Engineer: The target is the bacterial endolytic peptidoglycan transglycosylase RlpA: MQAKAFAVAFAVCLSFAGGAQAESGIASVYGHRDGYAGKKTASGERMNPAALTAAHRTLPFGTHVRVTNRKNGRSVVVRISDRGPFIRGRVIDLSPAAARAIGVAGLAPVTLARN

The starting design is this 94-residue minibinder: MLSEKEIKKTWKEVQKLIKKISKAGDNAKAPDKKRLHALARRLVRESPKKDAKKVIKKLKKEKKKADPEVKEVLGYLLQDIVNEGFMTQEELNQ

All structures and outcomes here are computed predictions, and none is an experimental measurement.

The first round is Asp80→Glu, in the binder's helix 4, where the aspartate rests against target Arg83 and forms a salt bridge with it. What verdict would you give?

Analyst: Favourable; predicted binding goes up, and Glu80 enters the working design. It keeps both interactions, while binder Lys33 gains contact with target Ile87. The extra methylene probably lets the carboxylate reach the arginine more comfortably.

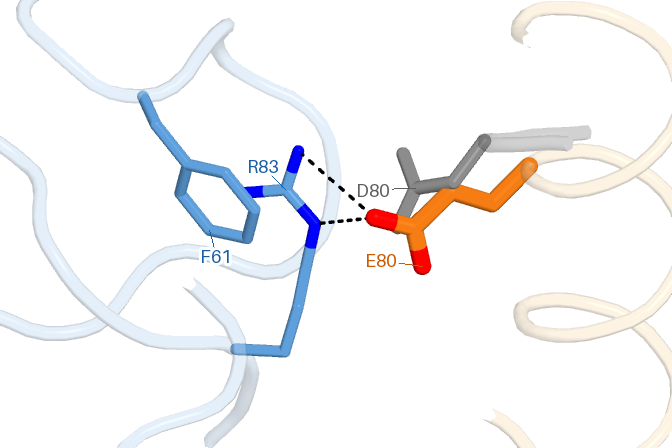
Asp80→Glu beside target Phe61 and Arg83, with the old side chain gray, the new one orange and target residues blue. Dashes in these pictures mark polar contacts in a single prediction; the description keeps to bonds found in a majority of the models.

Engineer: Binder Val73, also in helix 4, lies against target Phe86. After Val73→Ile, does binding go down?

Analyst: No, it is predicted to stay about level, so Val73 remains. Isoleucine meets the same ring, suggesting that either branched hydrophobic side chain covers it adequately.

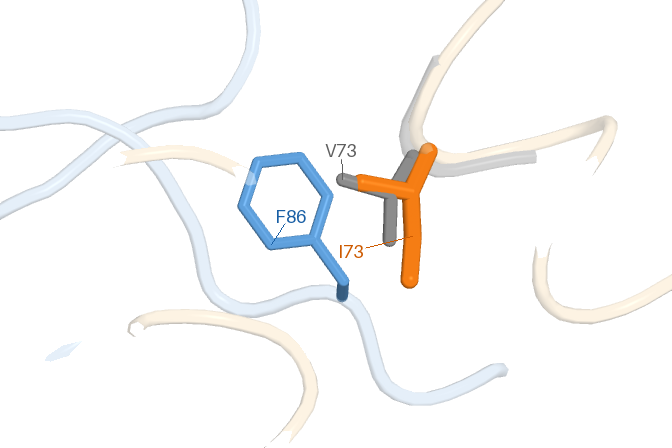
Val73→Ile beside target Phe86.

Engineer: Neighbouring Glu72 only grazes target Phe86. How does binding shift, if at all, with Glu72→Lys?

Analyst: It shifts sharply downward in the prediction, and Glu72 stays. The variant has no reliable placement on the target. Reversing the charge near an arginine-rich surface may be costly, but the glutamate's slight contact does not explain the loss.

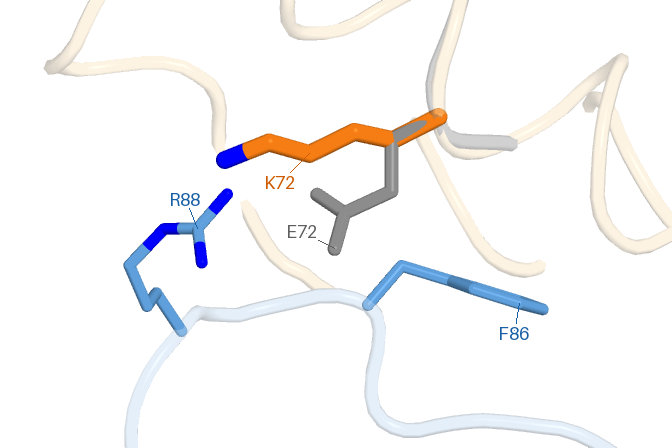
Glu72→Lys laid onto the earlier design's pose, with target Phe86 and Arg88.

Engineer: In the binder's helix 2, Arg35 sits near another positive charge, target Lys39. Identify the impact of Arg35→Ile.

Analyst: Predicted binding strength is essentially unaffected, so the working design keeps Arg35. Isoleucine removes the like-charge pairing and leans on target Tyr36, while binder Lys33 loses contact with target Ile87. The gains and losses may cancel.

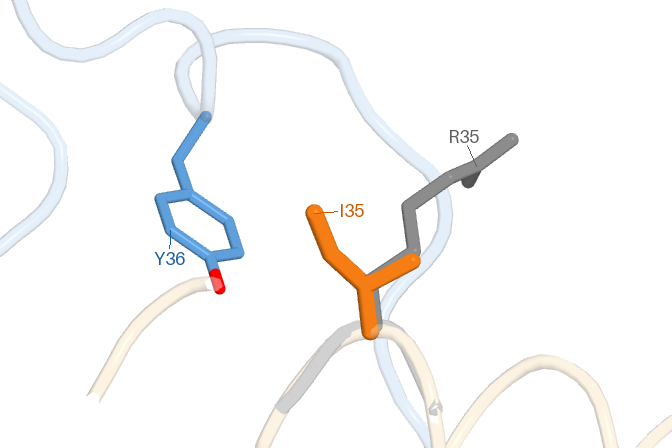
Arg35→Ile beside target Tyr36.

Engineer: Binder Tyr76, in helix 4, hydrogen-bonds to target Arg57 and nestles against Arg57, Thr58 and Phe86. Is Tyr76→Leu something I'd regret ordering?

Analyst: Probably; modelled binding gets far worse, and Tyr76 stays. No dependable bound arrangement emerges. Leucine is hydrophobic, but lacks the broad ring and hydroxyl that seem to suit this partly polar, partly aromatic patch.

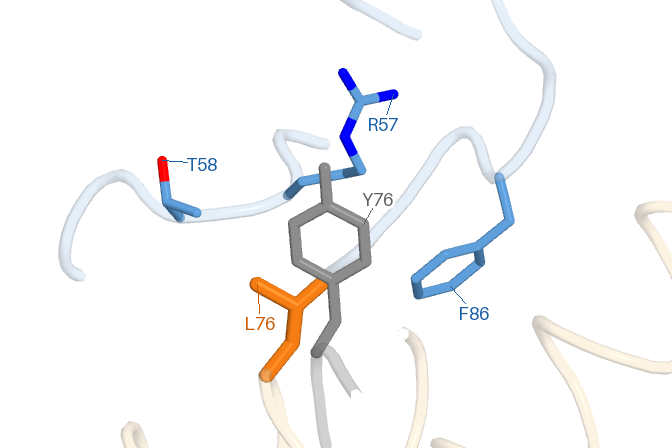
Tyr76→Leu with target Arg57, Thr58 and Phe86.

Engineer: Binder Glu80 lies along target Arg83 and pairs with its charge. What is your verdict on Glu80→Lys?

Analyst: Unfavourable; predicted binding drops steeply, so Glu80 is retained. The complex becomes uncertain. Lysine would put a positive charge beside the arginine, likely turning attraction into repulsion.

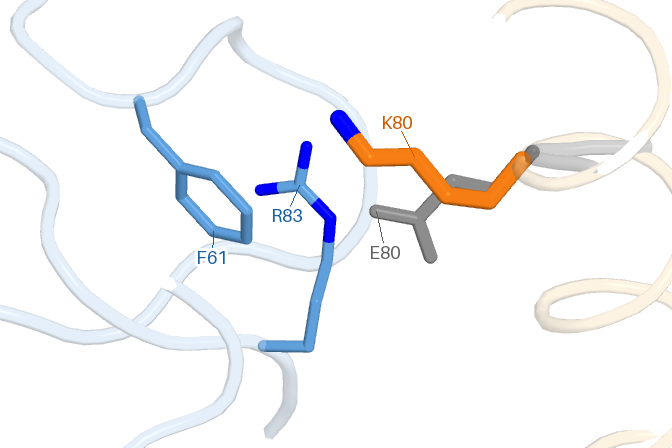
Glu80→Lys superimposed on the earlier design's pose, with target Phe61 and Arg83.

Engineer: Binder Pro31, in helix 2, touches target Tyr36 and hydrogen-bonds to it through the proline's backbone. After Pro31→Lys, does binding go down?

Analyst: No, predicted binding goes up instead, and Lys31 joins the working design. It still touches Tyr36 and hydrogen-bonds to the backbone of target Asp34. The binder also shifts: its Lys34 trades a salt bridge with target Asp93 for one with Asp82, its Glu69 pairs with target Arg88, and its Lys33 leaves target Ile87. The benefit could come from the new hydrogen bond, the repositioning, or both.

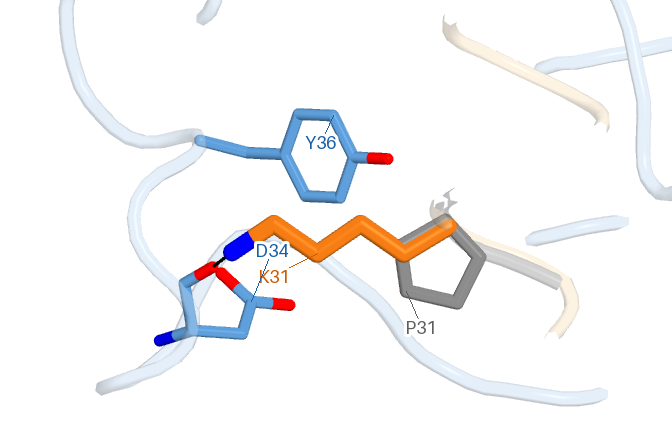
Pro31→Lys with target Asp34 and Tyr36, the old binder laid onto the new pose.

Engineer: This round is Tyr76→Arg + Gln79→Asp, in helix 4. The tyrosine contacts target Arg57, Thr58 and Phe86, with a hydrogen bond to Arg57, while the glutamine has no consistent partner. How does binding shift, if at all?

Analyst: It shifts far downward in the prediction, and neither mutation is kept. The binder cannot be placed with confidence. Losing the tyrosine is a plausible cause, as with leucine, and arginine might also repel target Arg57, but the effect of binder Asp79 cannot be separated out.

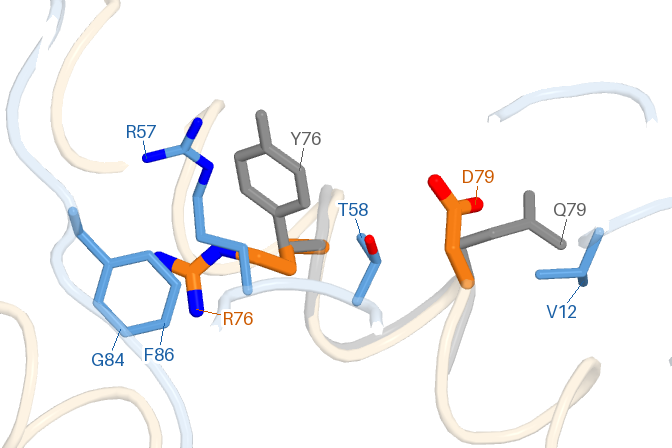
Tyr76→Arg + Gln79→Asp laid onto the earlier design's pose, with target Arg57, Thr58, Gly84 and Phe86.

Engineer: Binder Lys34, in helix 2, lies against target Tyr30 and Tyr36, forms a salt bridge with Asp82 and hydrogen-bonds to the Arg83 backbone. Identify the impact of Lys34→Trp.

Analyst: Computed binding strength decreases greatly, so Lys34 stays. There is no trustworthy pose for the variant. A bulky, neutral indole cannot replace the salt bridge and may not fit where the slender lysine does.

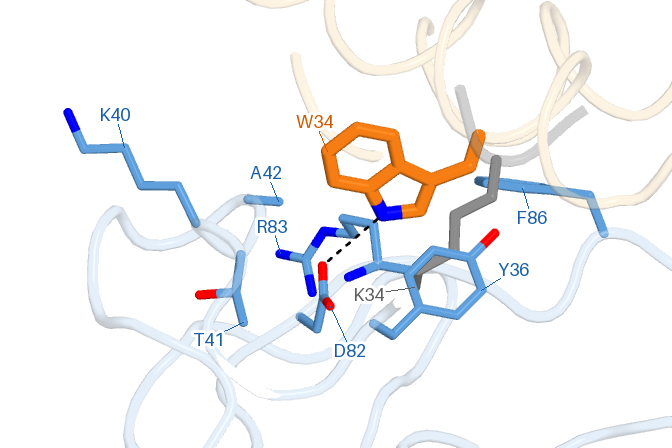
Lys34→Trp among target residues including Tyr36, Asp82, Arg83 and Phe86.

Engineer: Back at binder Glu80, with its packing and salt bridge to target Arg83, would I regret ordering Glu80→Gln?

Analyst: Probably; binding is expected to get much worse, and Glu80 stays. The bound geometry is again unresolved. Glutamine is nearly the same size but neutral. Alongside the aspartate and lysine variants, this suggests that negative charge is the main requirement and reach a refinement.

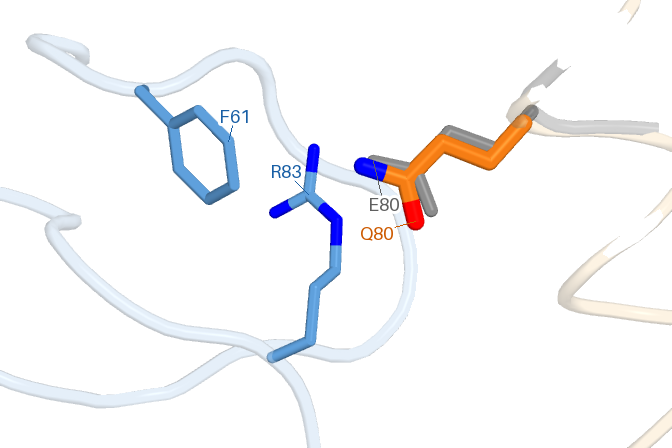
Glu80→Gln overlaid on the earlier design's pose, with target Phe61 and Arg83.

Engineer: Binder Ala30, in helix 2, touches target Ile87. What verdict would you give Ala30→Asn?

Analyst: Favourable; modelled binding goes up, and Asn30 is carried forward. On the target, it keeps Ile87, adds Pro85, and hydrogen-bonds to Asp93 and the Phe86 backbone. Binder Lys34 also gains contact with that phenylalanine. The amide appears to satisfy polar groups that alanine's methyl could not.

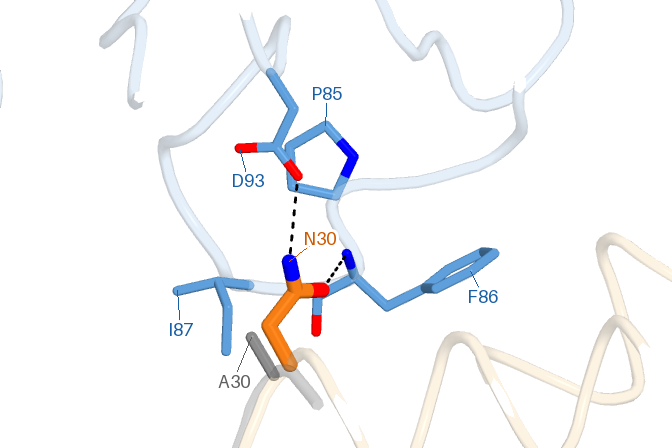
Ala30→Asn with target Pro85, Phe86, Ile87 and Asp93.

Engineer: Binder Lys34 now touches target Tyr30, Tyr36 and Phe86, while still bonding to Asp82 and the Arg83 backbone. After Lys34→His, does binding go down?

Analyst: Yes, predicted binding goes down, so lysine remains. Histidine keeps both tyrosines and the backbone bond, touches target Gly84 and Asp93, and hydrogen-bonds to the latter, but loses Phe86 and the Asp82 salt bridge. Binder Arg35 gains contact with target Lys39, and binder Lys31 loses its packing against target Tyr36. A shorter, mostly neutral side chain seems only a partial substitute.

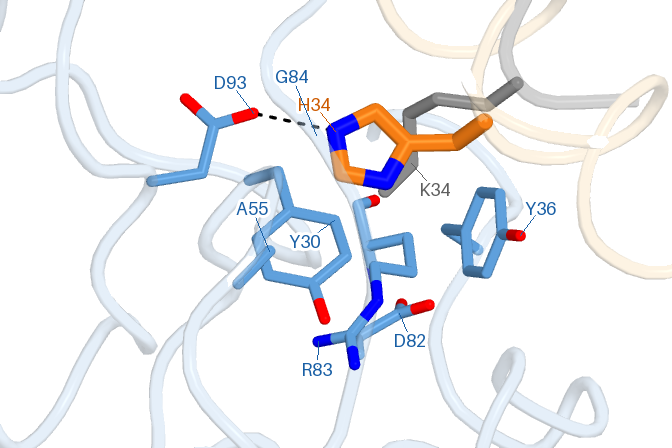
Lys34→His with target Tyr30, Tyr36, Asp82, Arg83, Gly84 and Asp93.

Engineer: Binder Asn30 touches target Pro85 and Ile87 and bonds to Asp93 and the Phe86 backbone, while binder Glu80 pairs with target Arg83. How does binding shift, if at all, with Asn30→Leu + Glu80→Phe?

Analyst: It shifts a long way downward in the prediction, leaving the working design unchanged. No convincing complex emerges. These hydrophobic side chains can supply neither the hydrogen bonds nor the salt bridge. Losing the charge may suffice, given the earlier rounds, so leucine's own effect is unknown.

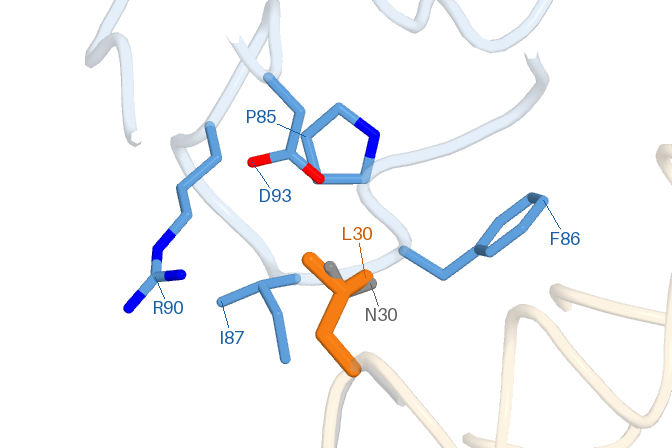
Asn30→Leu from the double variant, laid onto the earlier design's pose, with target Pro85, Phe86, Ile87, Arg90 and Asp93.

Engineer: Take binder Lys34 again, set against target Tyr30, Tyr36 and Phe86 and bonded to Asp82 and the Arg83 backbone. Identify the impact of Lys34→Ser.

Analyst: Predicted binding strength decreases sharply, and Lys34 stays. Serine only brushes target Tyr36, Arg83 and Phe86. All three replacements suggest that this site favours a long, slim chain with a positive tip.

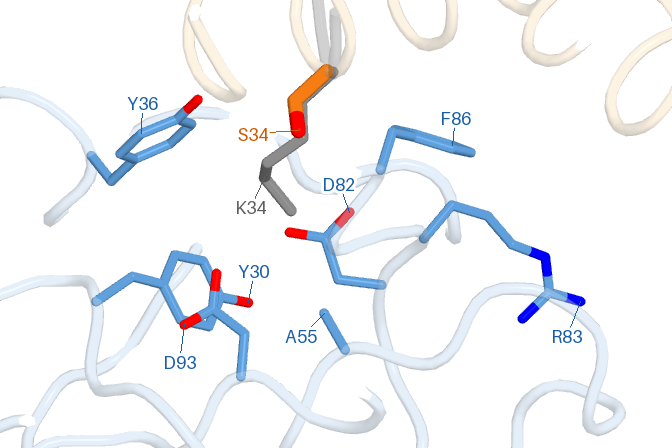
Lys34→Ser with target Tyr30, Tyr36, Asp82, Arg83, Phe86 and Asp93.

Engineer: Binder Lys33, in helix 2, rests on target Phe86 and hydrogen-bonds to its backbone. Is Lys33→Trp an order I'd regret?

Analyst: Probably; computed binding gets far worse, so Lys33 is kept. Tryptophan still touches Phe86 but loses the hydrogen bond. Packing also disappears between binder Lys31 and target Tyr36, and between binder Tyr76 and target Phe86. The large ring may disturb how both helices sit.

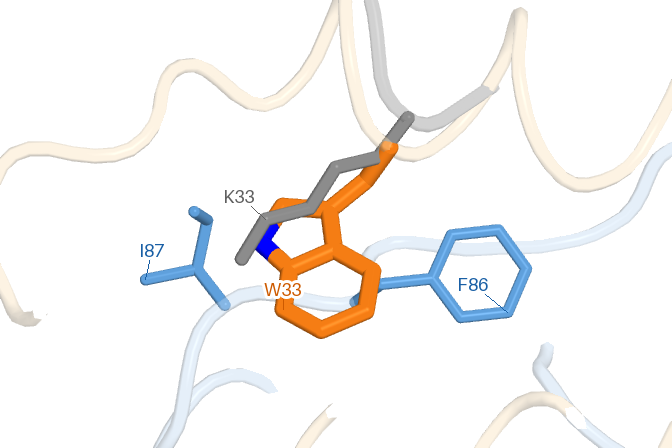
Lys33→Trp beside target Phe86 and Ile87.

Engineer: In helix 2, binder Arg41 touches target Phe61 and hydrogen-bonds to the backbone of target Ala42, while binder Arg42 has no lasting contact. What is your verdict on Arg41→Met + Arg42→Asn?

Analyst: Favourable; predicted binding goes up greatly, and both mutations enter the working design. Met41 only skims target Ala42, whereas Asn42 lies against target Lys40 and hydrogen-bonds to the Thr41 backbone. Binder Lys34 gains contact with target Asp93, binder Ala38 meets target Thr41, and the backbone of binder Arg35 bonds to target Tyr36. Binder Glu80 loses its packing against target Arg83 but keeps the salt bridge. Removing two positive charges near target Lys40 may let the helix settle better, though neither mutation can be credited alone.

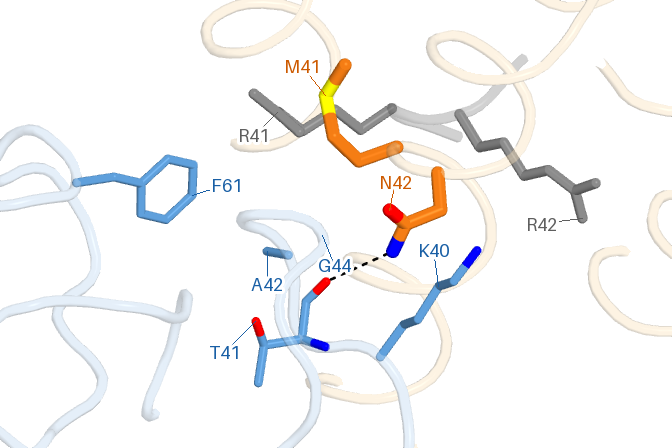
Arg41→Met + Arg42→Asn with target Lys40, Thr41, Ala42, Gly44 and Phe61.

Engineer: Which design ranks best overall?

Analyst: The one carrying Ala30→Asn + Pro31→Lys + Arg41→Met + Arg42→Asn + Asp80→Glu. Its predicted binding is far better than the starting design's, and its interface is modelled with confidence.

Its sequence is: MLSEKEIKKTWKEVQKLIKKISKAGDNAKNKDKKRLHALAMNLVRESPKKDAKKVIKKLKKEKKKADPEVKEVLGYLLQEIVNEGFMTQEELNQ

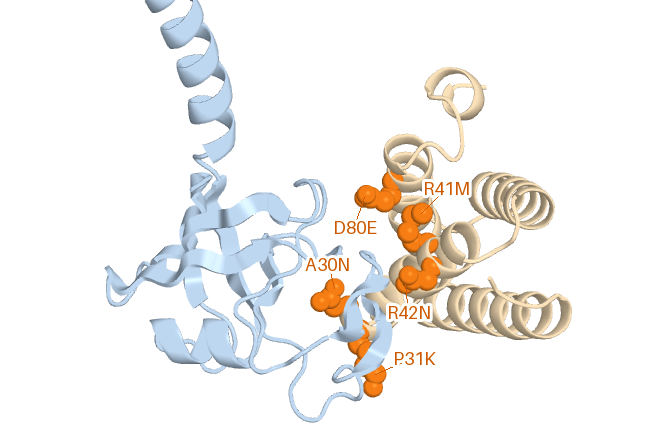
The whole final complex, with the target pale blue, the binder pale orange and side chains that differ from the start as orange spheres.

Engineer: What does this target want from a binder?

Analyst: The predictions favour two helices gripping the target loop from Asp82 to Ile87. On binder helix 2, Lys34 passes aromatic rings to reach target Asp82 and Asp93, while Lys33 and Asn30 hydrogen-bond to the target's Phe86 backbone. Lysine is preferred to proline at binder position 31, and methionine with asparagine to the two arginines at 41 and 42.

On binder helix 4, they favour tyrosine at 76, against target Arg57, Thr58 and Phe86, and an acid at 80, preferably glutamate, facing target Arg83. Binder position 73 accepts valine or isoleucine, and 35 arginine or isoleucine.

They argue against lysine at binder position 72, tryptophan at 33 or 34, shortening Lys34, replacing Tyr76, and neutralising or reversing the charge at 80.